The target is a four-helix bundle protein, and the sequence used here may be just one domain of it. The site lies on its helical surface and mixes polar and charged side chains with a few hydrophobic ones.

Target sequence: MKSFRDLNIWKNAIKLVKLIYEITQTFPNSEIYGLTSQIRRAAVSVPSNIAEGHIRRHTAEFKQFLFIALGSLAELETQITISNELGYVNKDSKETVIQTIVVLSKQIRSLISKLTPNPQPLTPKI

Starting 94-residue minibinder: GLSLDEKVEKMMKKFKKAANKVIEEFKEKGEDLSDKDVKFRLILILFRIFMSLLSDVMDELEEEYGDDEDELDDLFDELQDKADEKFSDFLDKI

The two are predicted to dock like this:
């Protein structure tokens, strides 16, 4: 792969950002600097960390940024759940976001596993 | 087990059946699919169905290939590429 733009995880993360921005357009104005800002930041962090990790030359750095992206997905799931509990997001929108997060998380975890060689017991007894 | 092409084909048959049922329900309620807000709501539901079915195939692949991390990741990429093309083709027709 020659660019992070060719990664399906990056493309899916961009789709997730677009979905979050559409859903949050109807959030109350009182949330502009609260939940709306926080959920959008978490969403944008996902493709941003995927891209930054991919540009780094070392596999260990790429994995580190992929774990950060997973953390942002967990944060986003929490925020969309809170949004639904507060009545800002209907059930269909929440479920669509969660299904997107599930697929993207599986893809990111699979890539992390691919980048992690099978561990060999290299720890000698002390 | 089924080849990846067979899994995608089976998945897309399920998707098209479920998607067409939703589209018929919109039409029966008199929803105007040329209305931007109606169209968005329809696509959101269809995208949810697609992602749910995609996740089911990923679970099958993980069960069958979970011990081979390189092959599983490659299969996830290939699955996404094949399924996305078919989903896009379906959306272009509605």

Every structure and binding outcome described here was computed, with nothing measured in the lab.

At the start, binder helix 2 ran from target E22 along the stretch from D92 to K106. Binder helix 3 met target K106 through K114, plus N8, N12 and K15. Each round made substitutions in the parent, meaning the best binder so far, and was judged against it.

Round 1, F76Y, scored level with the parent and was not kept. Either ring on helix 3 packed against target K106 and S110, and the added hydroxyl found no new partner.

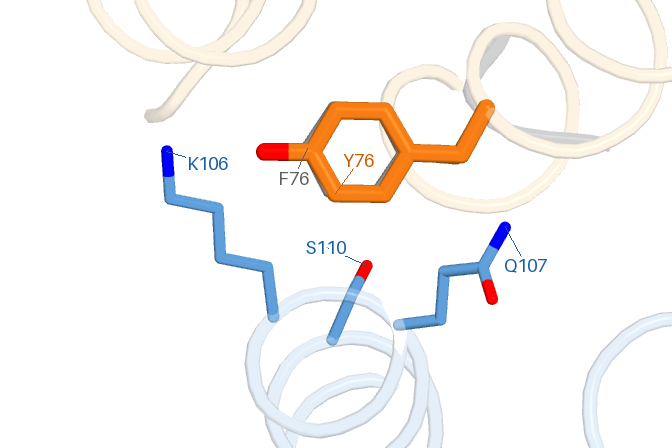
F76Y near target K106, Q107 and S110, with the old side chain in gray, the new one in orange and target residues in blue. The close-ups each come from a single predicted structure, whose polar contacts are dashed; the text counts only contacts that most of the models share.

Round 2 combined S52Y, S55D and M58W on helix 2 and ranked far lower. In the parent, S52 grazed target Q99, S55 hydrogen-bonded to target K106, and M58 lay against target V103 and K106. The variant had no reliable pose. Two new bulky rings may have crowded the interface, but no single substitution could be blamed.

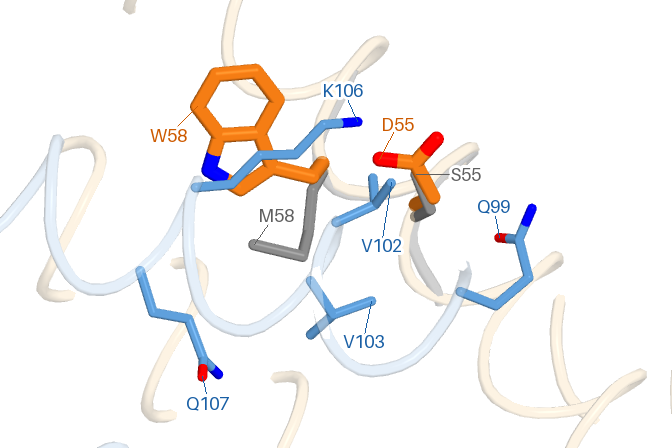
S55D and M58W near target Q99, V103 and K106, with the variant laid onto the earlier design's pose.

In round 3, the calculation favored E69P, which entered the parent. Glutamate and proline both packed on target S113, so the contacts did not explain the gain. Position 69 sits near the beginning of helix 3, where proline's rigid ring may have steadied the first turn.

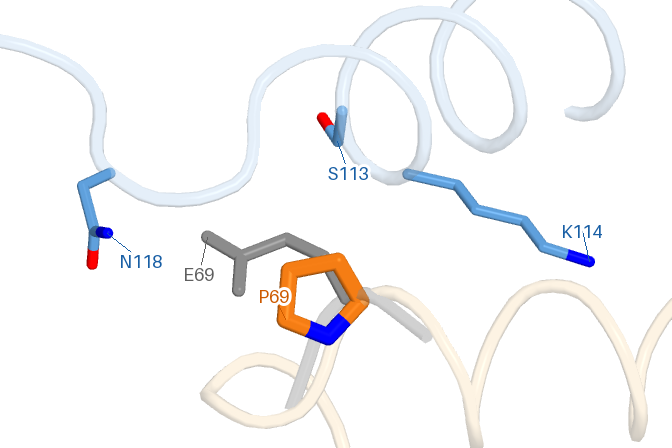
E69P beside target S113 and K114.

P69W, in round 4, scored far below the new parent. Tryptophan reached target K114 as well as S113, and helix 3 made other small gains, but on helix 2, S55 lost its hydrogen bonds to target K106 and I45 left target D92. The large ring plausibly shifted how the whole binder sat.

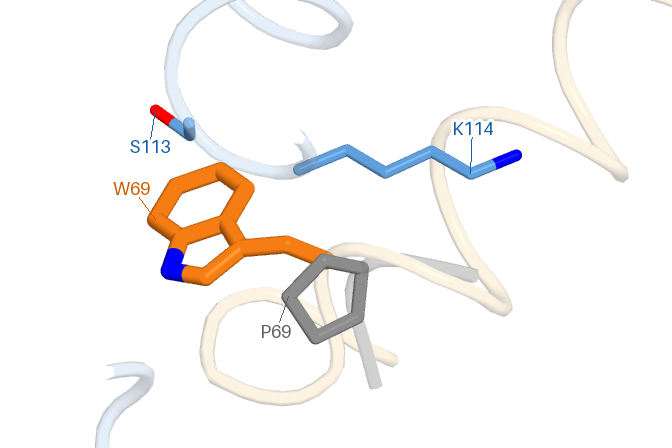
P69W beside target S113 and K114.

Round 5 tried M51K, which ranked lower. Methionine, in the middle of helix 2, had covered target Q99, T100 and V103, and lysine lost T100. A charged tip was probably a poor match for the methyl groups of threonine and valine.

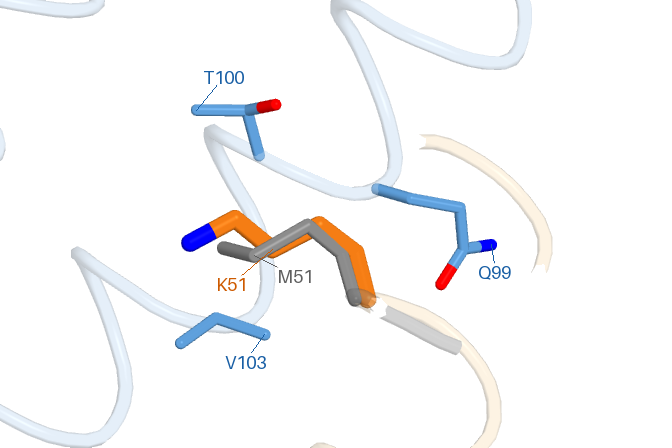
M51K facing target Q99, T100 and V103.

D73F scored above the parent in round 6 and was carried forward. The aspartate on helix 3 had hydrogen-bonded to target S110 and the backbone of L111, and formed a salt bridge with K114. Phenylalanine packed on all three instead, while binder F76 gained target Q107. Covering the leucine and the lysine's hydrocarbon stem was apparently worth more than those polar bonds, which must compete with water.

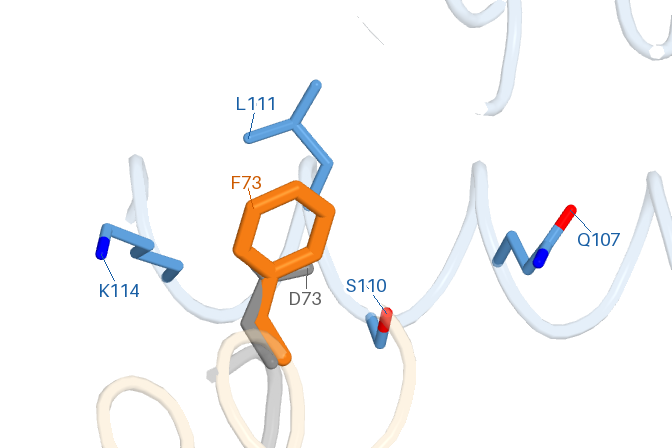
D73F among target S110, L111 and K114.

Round 7, F40Y, left the ranking essentially unchanged, and F40 stayed. Packing from helix 2 against target E22 became a hydrogen bond to it, seemingly an even trade.

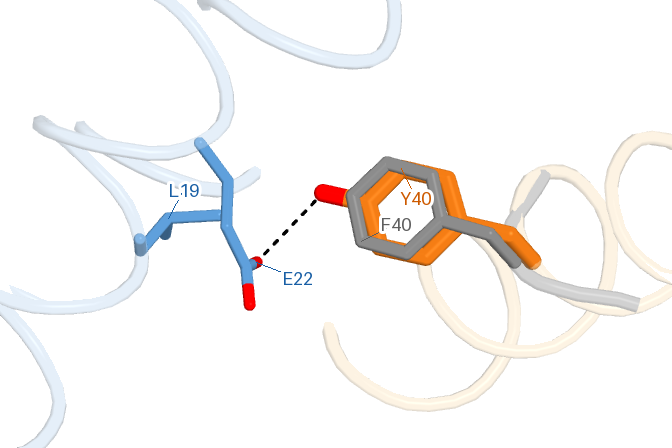
F40Y near target L19 and E22.

The calculation disfavored F76T in round 8. Phenylalanine had spanned target K106, Q107 and S110, whereas threonine only brushed Q107. Binder L54 also came off target V103, and D74 lost its salt bridge to target K114. Since tyrosine had been tolerated, this position seemed to need a ring's bulk.

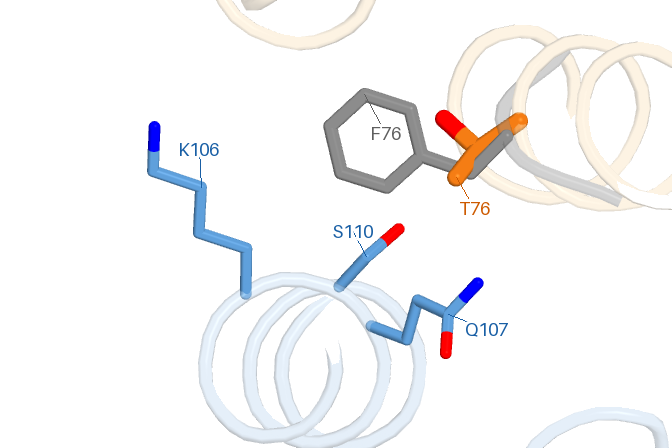
F76T near target K106, Q107 and S110.

Round 9 brought S55W, D70W and D77Y together, and the variant scored far below the parent. S55 and D77 had hydrogen-bonded to target K106 and N8 respectively, while D70 had scarcely reached target K114. With three small polar residues turned into aromatics, no dependable pose emerged. Crowding was a likely cause, though its source could not be located.

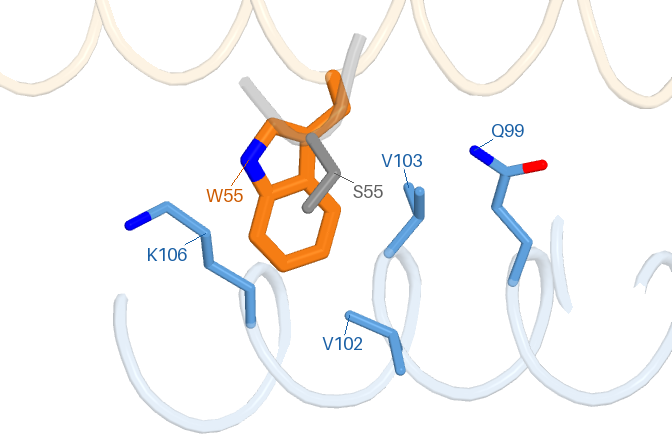
S55W near target Q99, V102, V103 and K106.

D70E, in round 10, ranked alongside the parent and was left out. The longer acid on helix 3 packed on target K114, but binder F76 lost target Q107, leaving no evident net benefit.

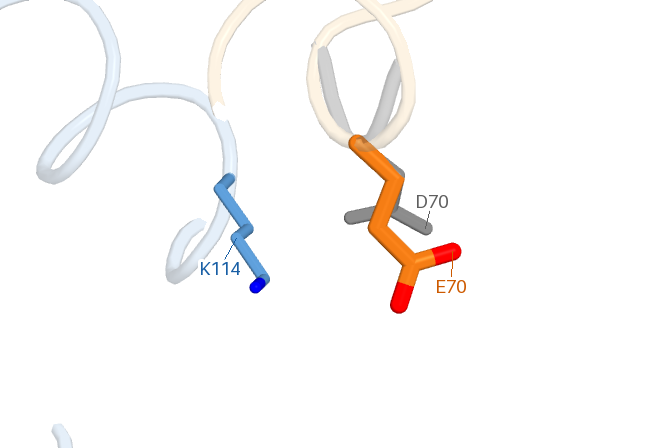
D70E beside target K114.

Round 11, with M51P, L54I and Q80R, was strongly disfavored. Proline kept only target Q99 of methionine's three partners, and binder L44 and I45 lost their packing on target D92, S93 and T96. I54 still met target V103, and R80 kept the hydrogen bonds to target N12 and Q107 while adding packing. Proline was the natural suspect, since it disrupts the middle of a helix, but it was not tested alone.

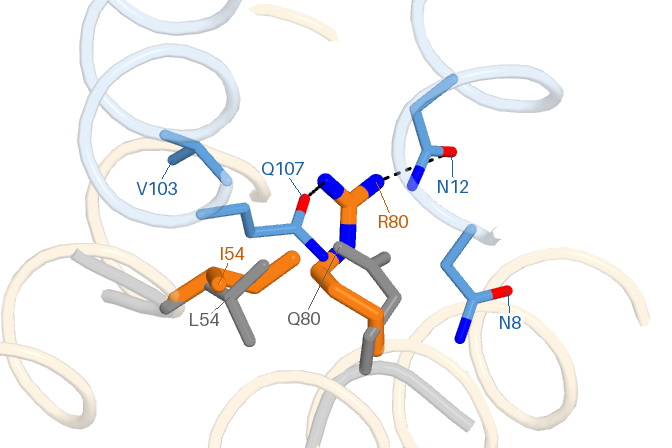
Q80R and L54I around target N12, V103 and Q107.

In round 12, L44A scored below the parent. Leucine had rested on target S93 and T96, with a backbone hydrogen bond to T96, and alanine hardly reached that threonine. Binder I45 and S55 also lost their contacts with target D92 and K106, suggesting that bulk at 44 helped seat helix 2.

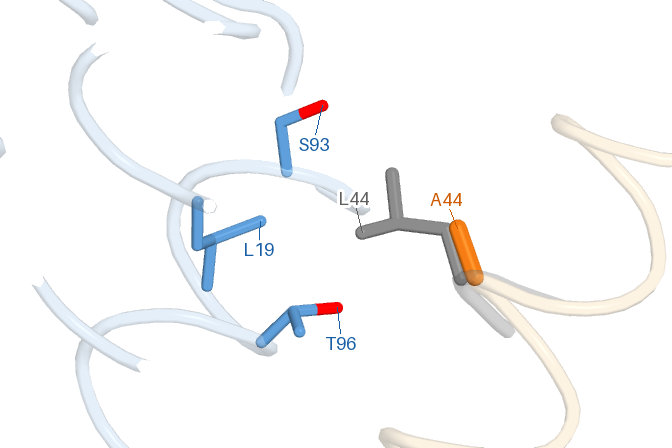
L44A near target L19, S93 and T96.

Round 13 paired L44A with L54V and F73Q and ranked far lower. A44 again made little contact, V54 had no steady hold on target V103, and binder M51 lost target Q99 and T100. Q73 made hydrogen bonds to target S110 and L111 like those of the original aspartate. The drop exceeded that of L44A alone, so the other two probably added to it, in unknown shares.

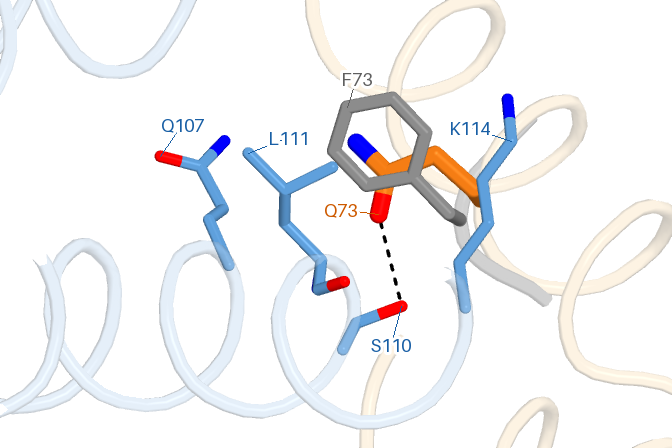
F73Q among target S110, L111 and K114.

D81N made no real difference to the score in round 14 and was not adopted. Acid and amide both hydrogen-bonded from helix 3 to target N8, so the charge appeared dispensable.

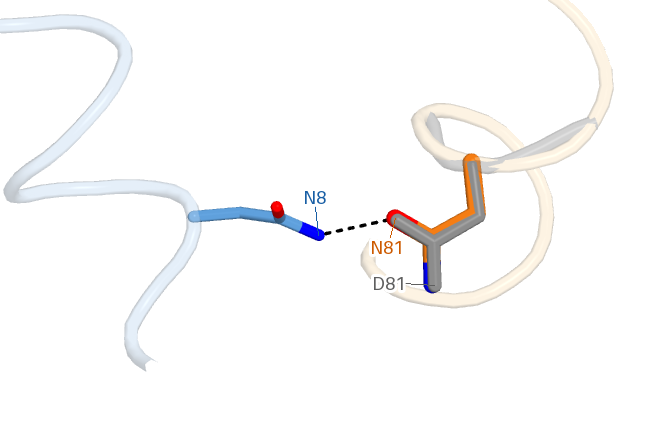
D81N beside target N8.

Round 15, F73L, ranked lower. Leucine touched the same target residues, S110, L111 and K114, but binder S55 lost its backbone hydrogen bond to target K106 and D74 its salt bridge to target K114. Hydrophobicity alone seemed insufficient here, and the broad, flat ring probably fitted better.

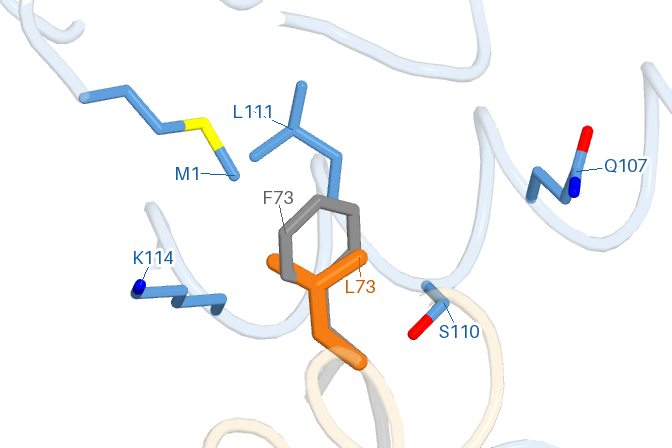
F73L among target S110, L111 and K114.

Round 16 combined L44I, F47K and D81N, scored above the parent, and replaced it. Isoleucine packed on target D92 rather than S93 and T96, keeping the backbone hydrogen bond to T96. Lysine lay against target T96 as phenylalanine had, N81 still bonded to target N8, and binder Q80 added packing on target N12. D81N had been neutral alone, which pointed toward the helix 2 pair without separating them. Lysine may have suited the acidic surroundings, though it formed no salt bridge with the target.

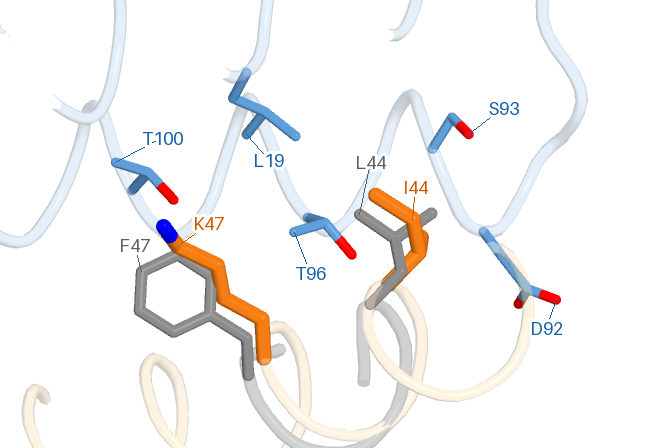
L44I and F47K near target D92, S93 and T96.

R48L, S55E and Q80T, in round 17, scored about even with the parent and were not retained. L48 gave up the salt bridge to target E95 but added packing on Q99. E55 traded hydrogen bonds to target K106 for one to Q99, packing on V102 and K106, while binder E62 formed a salt bridge with that lysine. T80 held target Q107 but lost N12. The gains and losses may have cancelled.

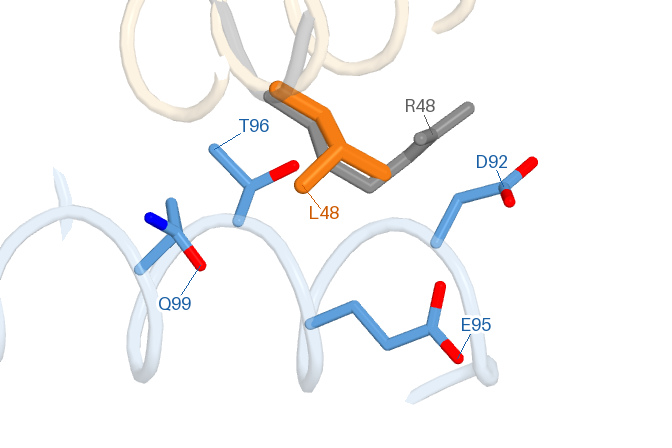
R48L facing target E95, T96 and Q99.

Round 18, with R48Y, S52Q and N81T, ranked neither higher nor lower, so the parent stood. Tyrosine packed on target E95, T96 and Q99 without a salt bridge, Q52 only skimmed target Q99, and T81 preserved the hydrogen bond to target N8. Once again, the arginine's charge looked replaceable.

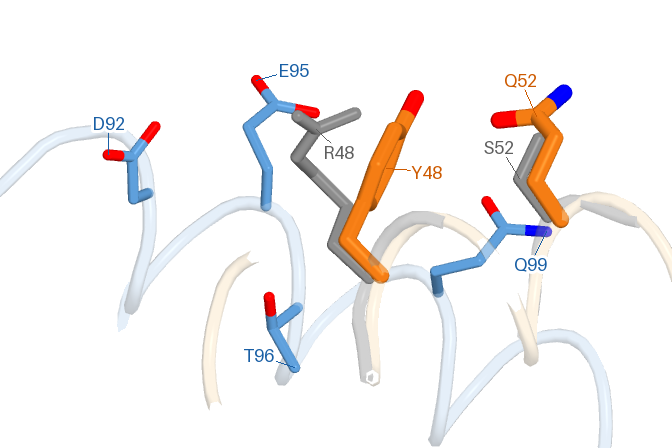
R48Y and S52Q near target E95, T96 and Q99.

The calculation disfavored round 19, which made I44V, F73L and D77S. Valine packed on target S93 and T96 instead of D92, L73 kept the ring's three partners, and serine lost the hydrogen bonds to target N8. Binder D70 also lost its salt bridge to target K114. F73L had already scored lower alone, so the effects of the other two remained unclear.

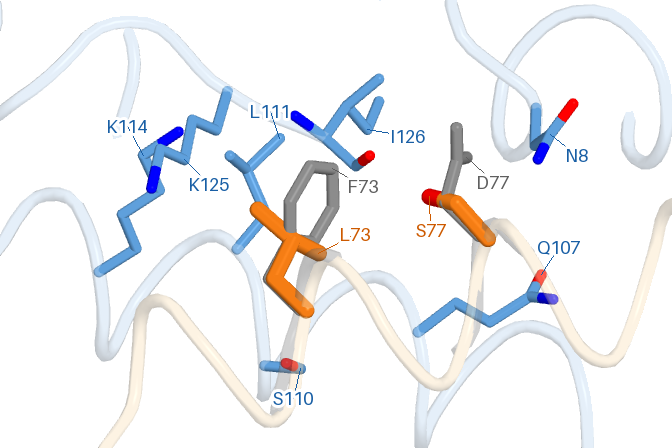
F73L and D77S near target N8, S110, L111 and K114.

The best design overall was the one from round 16, carrying L44I, F47K, E69P, D73F and D81N. It ranked far above the start, with a confidently predicted interface.

Final sequence: GLSLDEKVEKMMKKFKKAANKVIEEFKEKGEDLSDKDVKFRLIIILKRIFMSLLSDVMDELEEEYGDDPDELFDLFDELQNKADEKFSDFLDKI

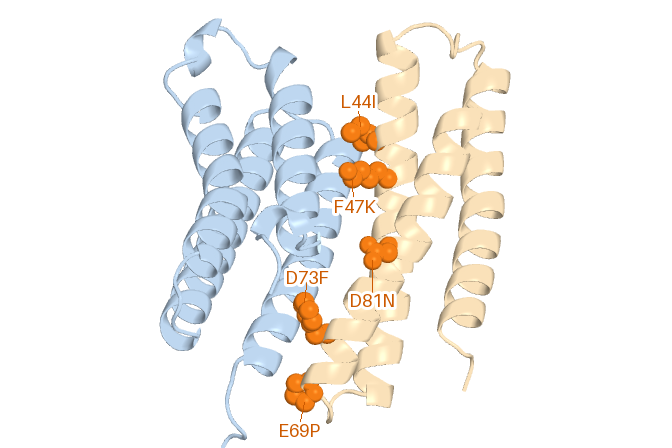
The final complex, with the target in pale blue, the binder in pale orange and side chains that differ from the start as orange spheres.

For this target, the predictions favored nonpolar packing supported by polar contacts. On binder helix 3, that meant phenylalanine at 73 over target S110, L111 and K114, an aromatic at 76 against target K106 and S110, and proline at 69 by target S113. On helix 2, they favored methionine at 51 across target Q99, T100 and V103, and a sizeable aliphatic residue at 44 near target D92 to T96. The top design paired isoleucine there with lysine at 47.

That design also kept binder L54 and M58 on target V103, S55 and D59 bonded to target K106, and D77 and Q80 bonded to target N8, N12 and Q107, though none was tested alone. Binder positions 40, 48, 70 and 81 tolerated the alternatives that preserved some contact. The predictions disfavored small residues at 44 or 76, lysine at 51, leucine at 73 and tryptophan at 69, along with the combinations that put proline inside helix 2 or added several large aromatics at once.